# Side-chain replacements in a nanobody directed at an ApaG domain

The target was an ApaG domain-containing protein from Verrucomicrobiota, with this sequence: MASVTGPTPLVLANVQPTGKELPGLRVTVDKVVHHRDVNFPPETPHAFVYFLTISNLSQETVKLLGRKWIIRAPDGTIEIVEGDGIVGETPTLPPGEKFSYNSYHLAGGPLTAEGSFHGTTQSGERIYTRIPVFALTPPSDPS

The starting design was a 112-residue nanobody (VHH): EVQLVESGGGLVQAGGSLRLSCVASGIKVSSTVLAWYRQPPGNERDWVATISADFTDYADSVKGRFTVSRDNAKNTLYLQMNSLEPEDTATYYCWDILTDIWGQGTLVTVSS

In silico complex, binder last:
Amino acid sequence: MASVTGPTPLVLANVQPTGKELPGLRVTVDKVVHHRDVNFPPETPHAFVYFLTISNLSQETVKLLGRKWIIRAPDGTIEIVEGDGIVGETPTLPPGEKFSYNSYHLAGGPLTAEGSFHGTTQSGERIYTRIPVFALTPPSDPS
Amino acid sequence: EVQLVESGGGLVQAGGSLRLSCVASGIKVSSTVLAWYRQPPGNERDWVATISADFTDYADSVKGRFTVSRDNAKNTLYLQMNSLEPEDTATYYCWDILTDIWGQGTLVTVSS
Repeated sequence: MASVTGPTPLVLANVQPTGKELPGLRVTVDKVVHHRDVNFPPETPHAFVYFLTISNLSQETVKLLGRKWIIRAPDGTIEIVEGDGIVGETPTLPPGEKFSYNSYHLAGGPLTAEGSFHGTTQSGERIYTRIPVFALTPPSDPS
Repeated sequence: EVQLVESGGGLVQAGGSLRLSCVASGIKVSSTVLAWYRQPPGNERDWVATISADFTDYADSVKGRFTVSRDNAKNTLYLQMNSLEPEDTATYYCWDILTDIWGQGTLVTVSS
């Protein structure tokens, strides 16, 4: 078979979170900023920069190890992106601590985003938390 | 104050390689969304590549030949350009989408 891996969107082996959802480990989507550039690809002229905060309101110390993103288009098309680390790091969050970062996505029109972060507790128990569904919606009038 | 300074441009033969650097100050490259653009002589700026925490994207014309990366310890964005073609001749700029700050540019000339 001559088919070889080409440059494809990230395809991951497991779309379901592993481990146990940790109560009190929470994700908020703080804001989504829209930017349009005529020099982005014509099919995806919109950039959305979204800001997230992961807050540890549990009694566990958590080490965050990776993330999974699920991006959905209105036509049912799904893009899944999974990777190790968060911004190239594996932050440890004692109870009461937070970690904030931003990311981006190019889009041709409205999308929804959701996903999860996963990690371990101080005892090595595998855990995750869900990213609440949020919209990547271009402004309805010219901006 | 945020500043971006590109370097590494120069004259290279077609088929060759070149690595551009963009050194940031006033912001951490790990905490923002950074892009490479290029402006061919007499033309408008064209998008080349973008890197963020979770995603990296490339213009179709450079996919498979160019690689964007960053070194958080050096606070530097890189563009590795392989298999260069005369059409890649341009001034290359880095851009921070969150602050809307551009670098001064570095000229790349690809001769046939």

All structures and effects described here came from computational prediction and may not match real binding. Residues are numbered sequentially along each chain, without an antibody numbering scheme.

The starting nanobody lay against the target's strands and neighboring loops. In CDR1, binder S31 made a backbone hydrogen bond to target N102, and binder V33 rested on target V49 and Y104. In CDR2, binder T50, S52, F55 and D57 gathered around target Y104, while binder D54 formed a salt bridge with target R67 and hydrogen bonds to target W69, Y101 and S103. CDR3 set W95, I97 and L98 against a patch formed by target H35, V49 and F51, and framework W47 covered the target's N39 to P41 loop.

Each trial made replacements in the template, meaning the best design so far, and was compared with it. The starting design was the first template.

Trial 1. Introducing S30Y + S52R + L98F gave a predicted decline in binding. In the template, binder S30 grazed target V87, S52 lay against target Y104, and L98 covered target V49 and F51. All three replacements added bulk, so crowding was possible, but the variant could not be placed reliably and no single cause could be assigned. It was set aside.

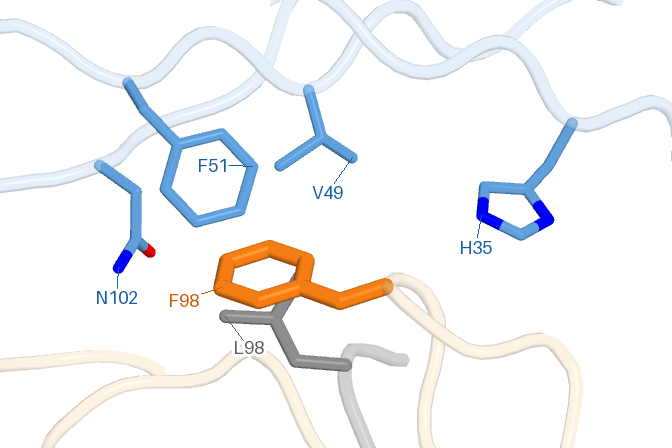
L98F near target H35, V49, F51 and N102, with the old side chain in gray, the new one in orange and target residues in blue. Throughout, dashed lines are the polar contacts of just the one model drawn; a bond that most other predictions lack is treated as absent in the text.

Trial 2. Here S52I + I97Y + L98V lowered predicted binding. The replacements put a branched hydrophobic group where serine had met target Y104, a large ring where isoleucine had met target H35, and a shorter side chain at the target V49 and F51 patch. No dependable pose emerged to show which mattered, and the template stayed.

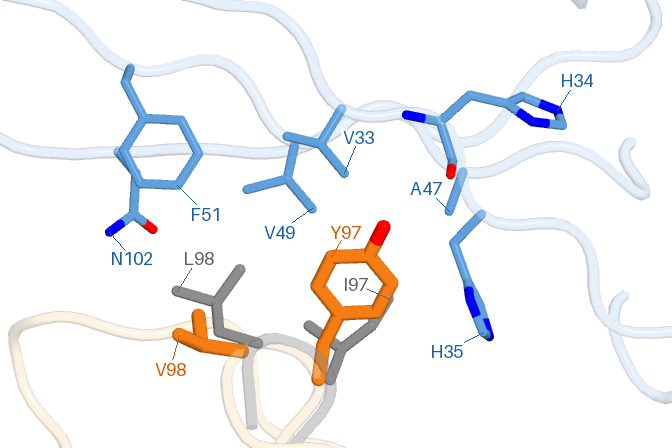
I97Y + L98V laid onto the template's pose, near target H35, V49 and F51.

Trial 3. When S52R was made alone, predicted binding went down. The small serine had fitted against target Y104, whereas the arginine variant had no trustworthy pose. This template apparently did not accommodate the long, charged side chain, and it was kept unchanged.

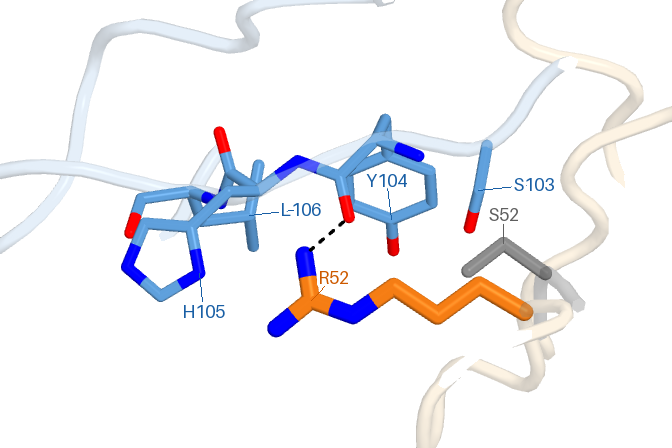
S52R near target S103, Y104, H105 and L106.

Trial 4. Incorporating D54N + F55Y + I97M reduced predicted affinity. Asparagine removed the charge that had paired binder D54 with target R67. Tyrosine added a hydroxyl to a ring that had lain against target V81, Y104 and H105, and methionine replaced the isoleucine on target H35. Losing the salt bridge was one possible cause, but the pose was uncertain and the replacements were not separated. None was kept.

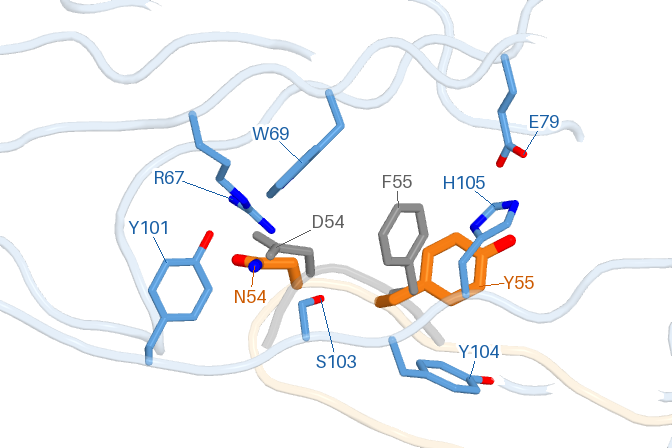
D54N + F55Y laid onto the template's pose, near target R67, W69, Y101 and Y104.

Trial 5. The sequence containing S31K + S52R + T56A was predicted to bind far more tightly. Binder R52 reached beyond target Y104 to lie along V87 and S103, and hydrogen-bonded to both the side chain and backbone of target N102. Binder K31 kept the backbone bond to N102, and A56 brushed target Y104, where threonine had made no steady contact.

The pose shifted, giving up the salt bridge between binder D54 and target R67 while binder T50 and D57 gained backbone hydrogen bonds to target Y104. Since arginine alone had lowered predicted binding, it probably needed one or both companions to suit this arrangement. The variant became the template.

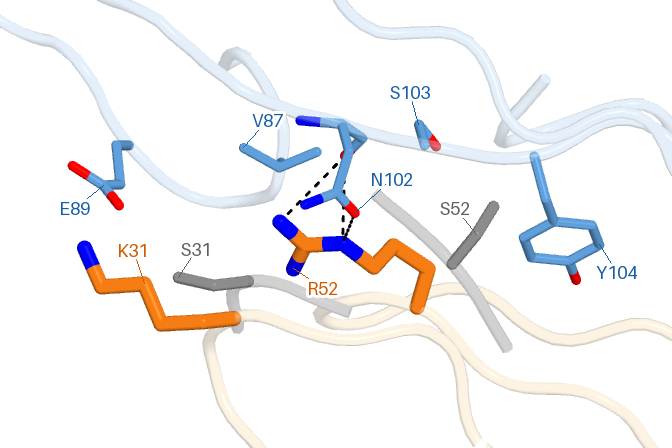
S31K + S52R near target V87, E89, N102, S103 and Y104.

Trial 6. For predicted binding, L98T was essentially inconsequential. The leucine had touched target V49, and the smaller, more polar threonine touched target F51 instead. Elsewhere, binder R52 and D57 each lost a hydrogen bond while binder V33 and W47 gained packing, perhaps an even trade. The template kept its leucine.

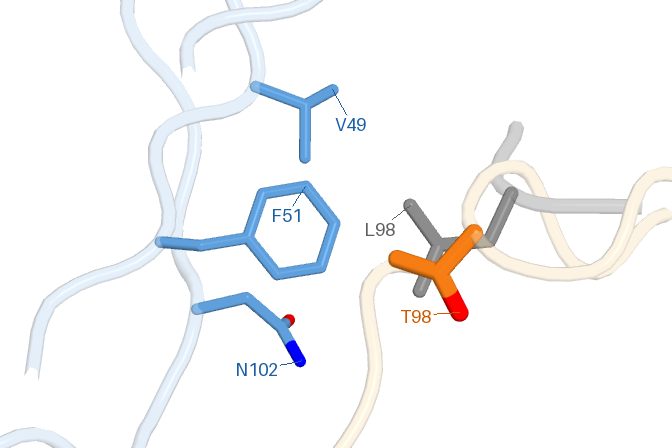
L98T near target V49, F51 and N102.

Trial 7. Introducing the reversion R52S brought a large decline in predicted binding. Serine still touched target Y104 and hydrogen-bonded to S103, but it did not reach target V87 or N102. The pose shifted and regained starting contacts, including the salt bridge from binder D54 to target R67. This suggested that arginine held the newer pose in this template, and it was retained.

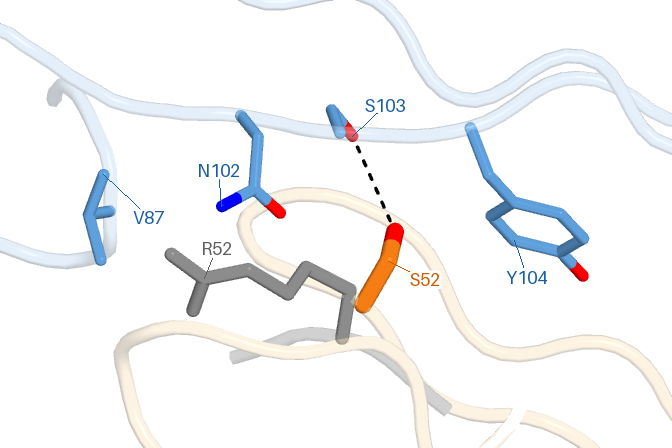
R52S near target V87, N102, S103 and Y104.

Trial 8. Here I97A raised predicted binding. Isoleucine had pressed on target H35 and V49, whereas alanine only skimmed target V49, F51 and N102. The larger changes were in CDR1: binder T32 and the backbone of V33 gained hydrogen bonds to target N102, and binder K31 traded its bond to N102 for contact with target E89. Binder T50 and R52 also each lost a hydrogen bond. Trimming CDR3 may have let CDR1 settle more favorably against the target. This variant became the template.

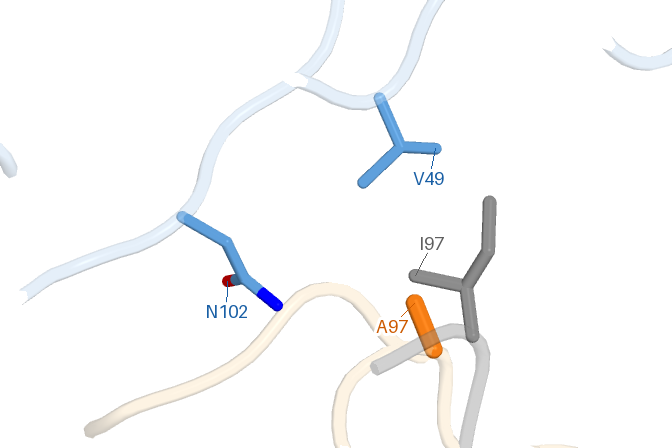
I97A near target V49 and N102, with the old binder laid onto the new pose.

Trial 9. When R52F + F55L + W95V were made together, predicted binding went down sharply. Phenylalanine could not supply arginine's hydrogen bond to the backbone of target N102. The other replacements removed rings that had rested on target M1 and Y104 (binder F55) and on target H35 (binder W95). With no reliable pose, these effects could not be untangled, and the variant was dropped.

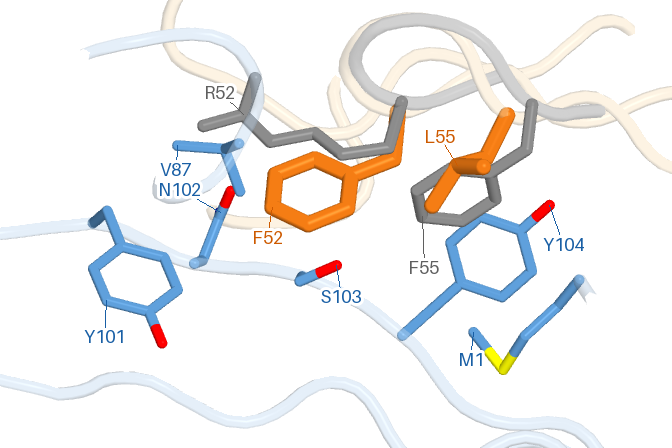
R52F + F55L laid onto the template's pose, near target M1, V87, N102 and Y104.

Trial 10. Incorporating F55Q boosted predicted affinity. Phenylalanine had touched target M1 and Y104, and glutamine kept only the Y104 contact. A flexible polar side chain may have suited this spot beside the start of the target chain better than a hydrophobic ring, although the contacts alone did not explain the gain. The replacement joined the template.

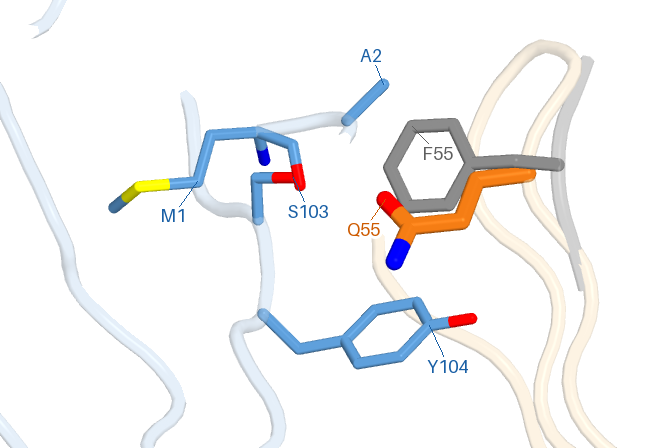
F55Q near target M1, A2, S103 and Y104.

Trial 11. The sequence containing V33K + R52K + L98I was predicted to bind far more loosely. Binder V33 had nestled against target N102, S103 and Y104, where a long, charged lysine might have been hard to bury. Lysine at 52 kept the charge but lacked arginine's flat hydrogen-bonding group, and isoleucine changed the shape facing target F51. The variant had no credible pose to distinguish these possibilities and was not kept.

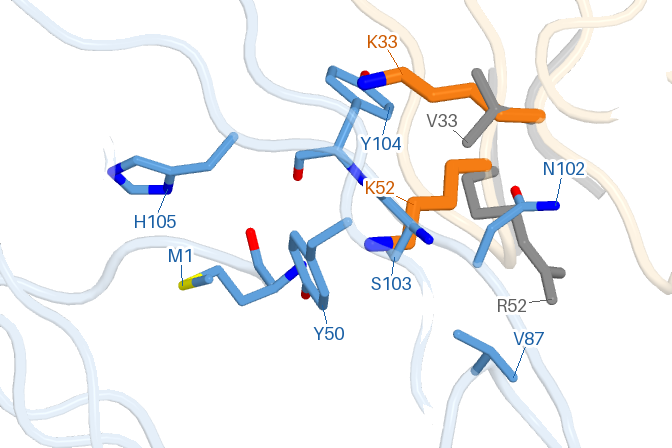
V33K + R52K laid onto the template's pose, near target V87, N102, S103 and Y104.

Trial 12. For predicted binding, R52V was very harmful. Arginine had spanned target V87, S103 and Y104 and bonded to the backbone of N102, while the valine variant could not be positioned with confidence. A branched, nonpolar side chain may have fitted poorly so close to the target's strand. Arginine stayed.

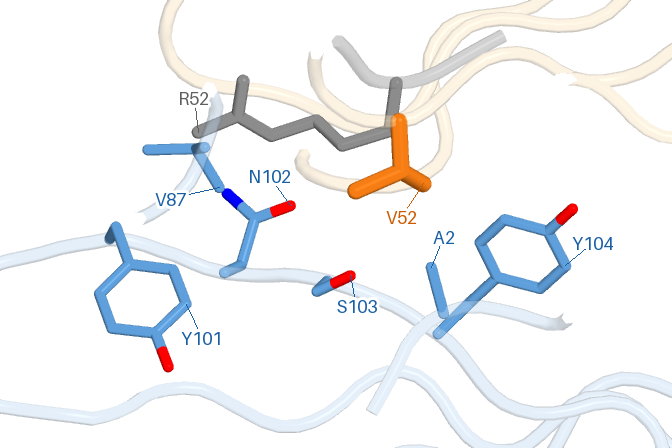
R52V near target V87, Y101, N102, S103 and Y104.

Trial 13. Introducing K31S + A97L + L98H produced a large predicted decline in binding. Binder K31 had packed against target E89 and formed a salt bridge with it, whereas serine merely grazed target N102. Binder L97 and H98 still touched target V49 and F51, respectively. The lost charge pair and the renewed bulk at 97 were both plausible causes, but neither was isolated. The template stood.

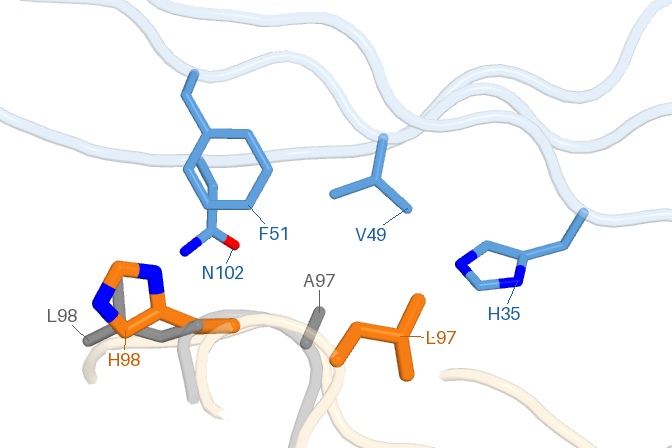
A97L + L98H near target H35, V49, F51 and N102.

Trial 14. Here R52S kept predicted binding about steady. Serine retained only the contact with target Y104. Binder K31 left target E89, lay against target F99 and Y101, and made a backbone-to-backbone hydrogen bond with N102.

The same reversion had been very costly in trial 7, so I97A, F55Q or both had apparently made the interface less dependent on arginine. Because serine was tolerated, valine's penalty probably reflected its own shape or nonpolar character more than the missing arginine contacts. With no gain, the template kept R52.

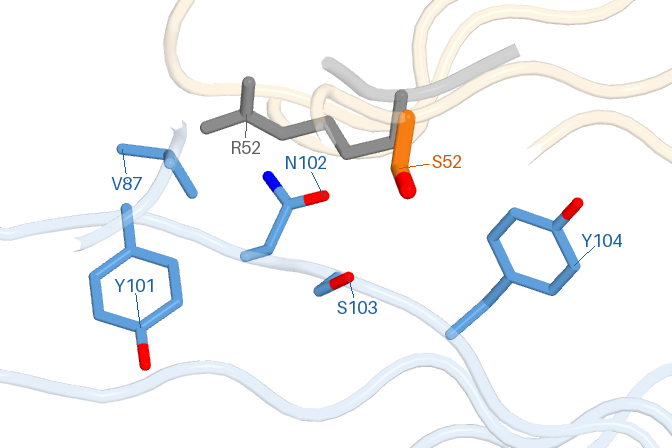
R52S near target V87, Y101, N102, S103 and Y104.

Trial 15. When T32Y was made, predicted binding went down steeply. Threonine had hydrogen-bonded to target N102, but tyrosine only leaned against it, and binder K31 lost its packing and salt bridge with target E89. The large ring probably disturbed the fit of CDR1 as well as removing a hydrogen bond. It was not adopted.

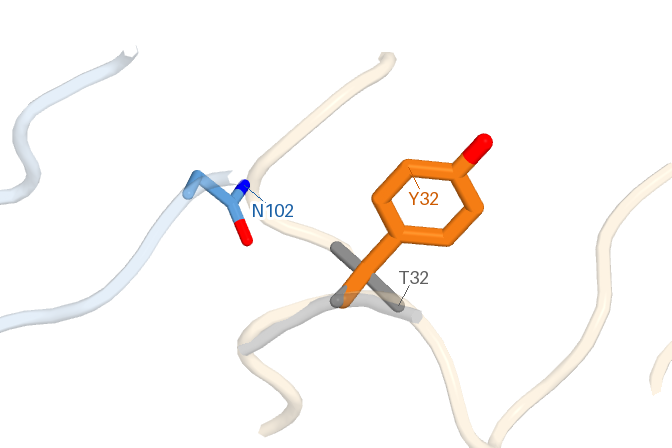
T32Y beside target N102.

The best design overall was the template from trial 10, carrying S31K + S52R + F55Q + T56A + I97A. It had a confidently modelled interface and was predicted to bind far better than the starting design.

Its sequence was: EVQLVESGGGLVQAGGSLRLSCVASGIKVSKTVLAWYRQPPGNERDWVATIRADQADYADSVKGRFTVSRDNAKNTLYLQMNSLEPEDTATYYCWDALTDIWGQGTLVTVSS

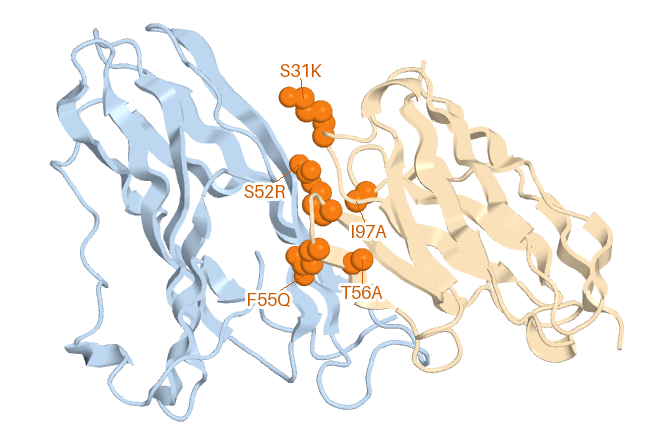
The whole final complex, with the target in pale blue, the binder in pale orange and the side chains that differ from the start as orange spheres.

Taken together, the predictions favored a binder fitted closely to the target's N102 to Y104 strand. Binder T32 supplied a small hydrogen-bonding side chain for N102, and compact V33 lay along the strand. Lysine at binder position 31 could reach either target E89 or target F99 and Y101, so its salt bridge appeared dispensable. Position 52 favored arginine once K31 and A56 were present, with serine comparable only in the last template. Beside target Y104, glutamine was preferred to phenylalanine at binder position 55.

At the target's H35, V49 and F51 patch, the predictions favored alanine over isoleucine at binder position 97 and accepted leucine or threonine at 98. Binder W95 on target H35, W47 on the target's D37 to P41 loop, and T50 and D57 on target Y104 completed the main contacts, though none was tested alone. The clearest things to avoid were a bulky ring at 32, valine at 52, and arginine at 52 without its accompanying replacements.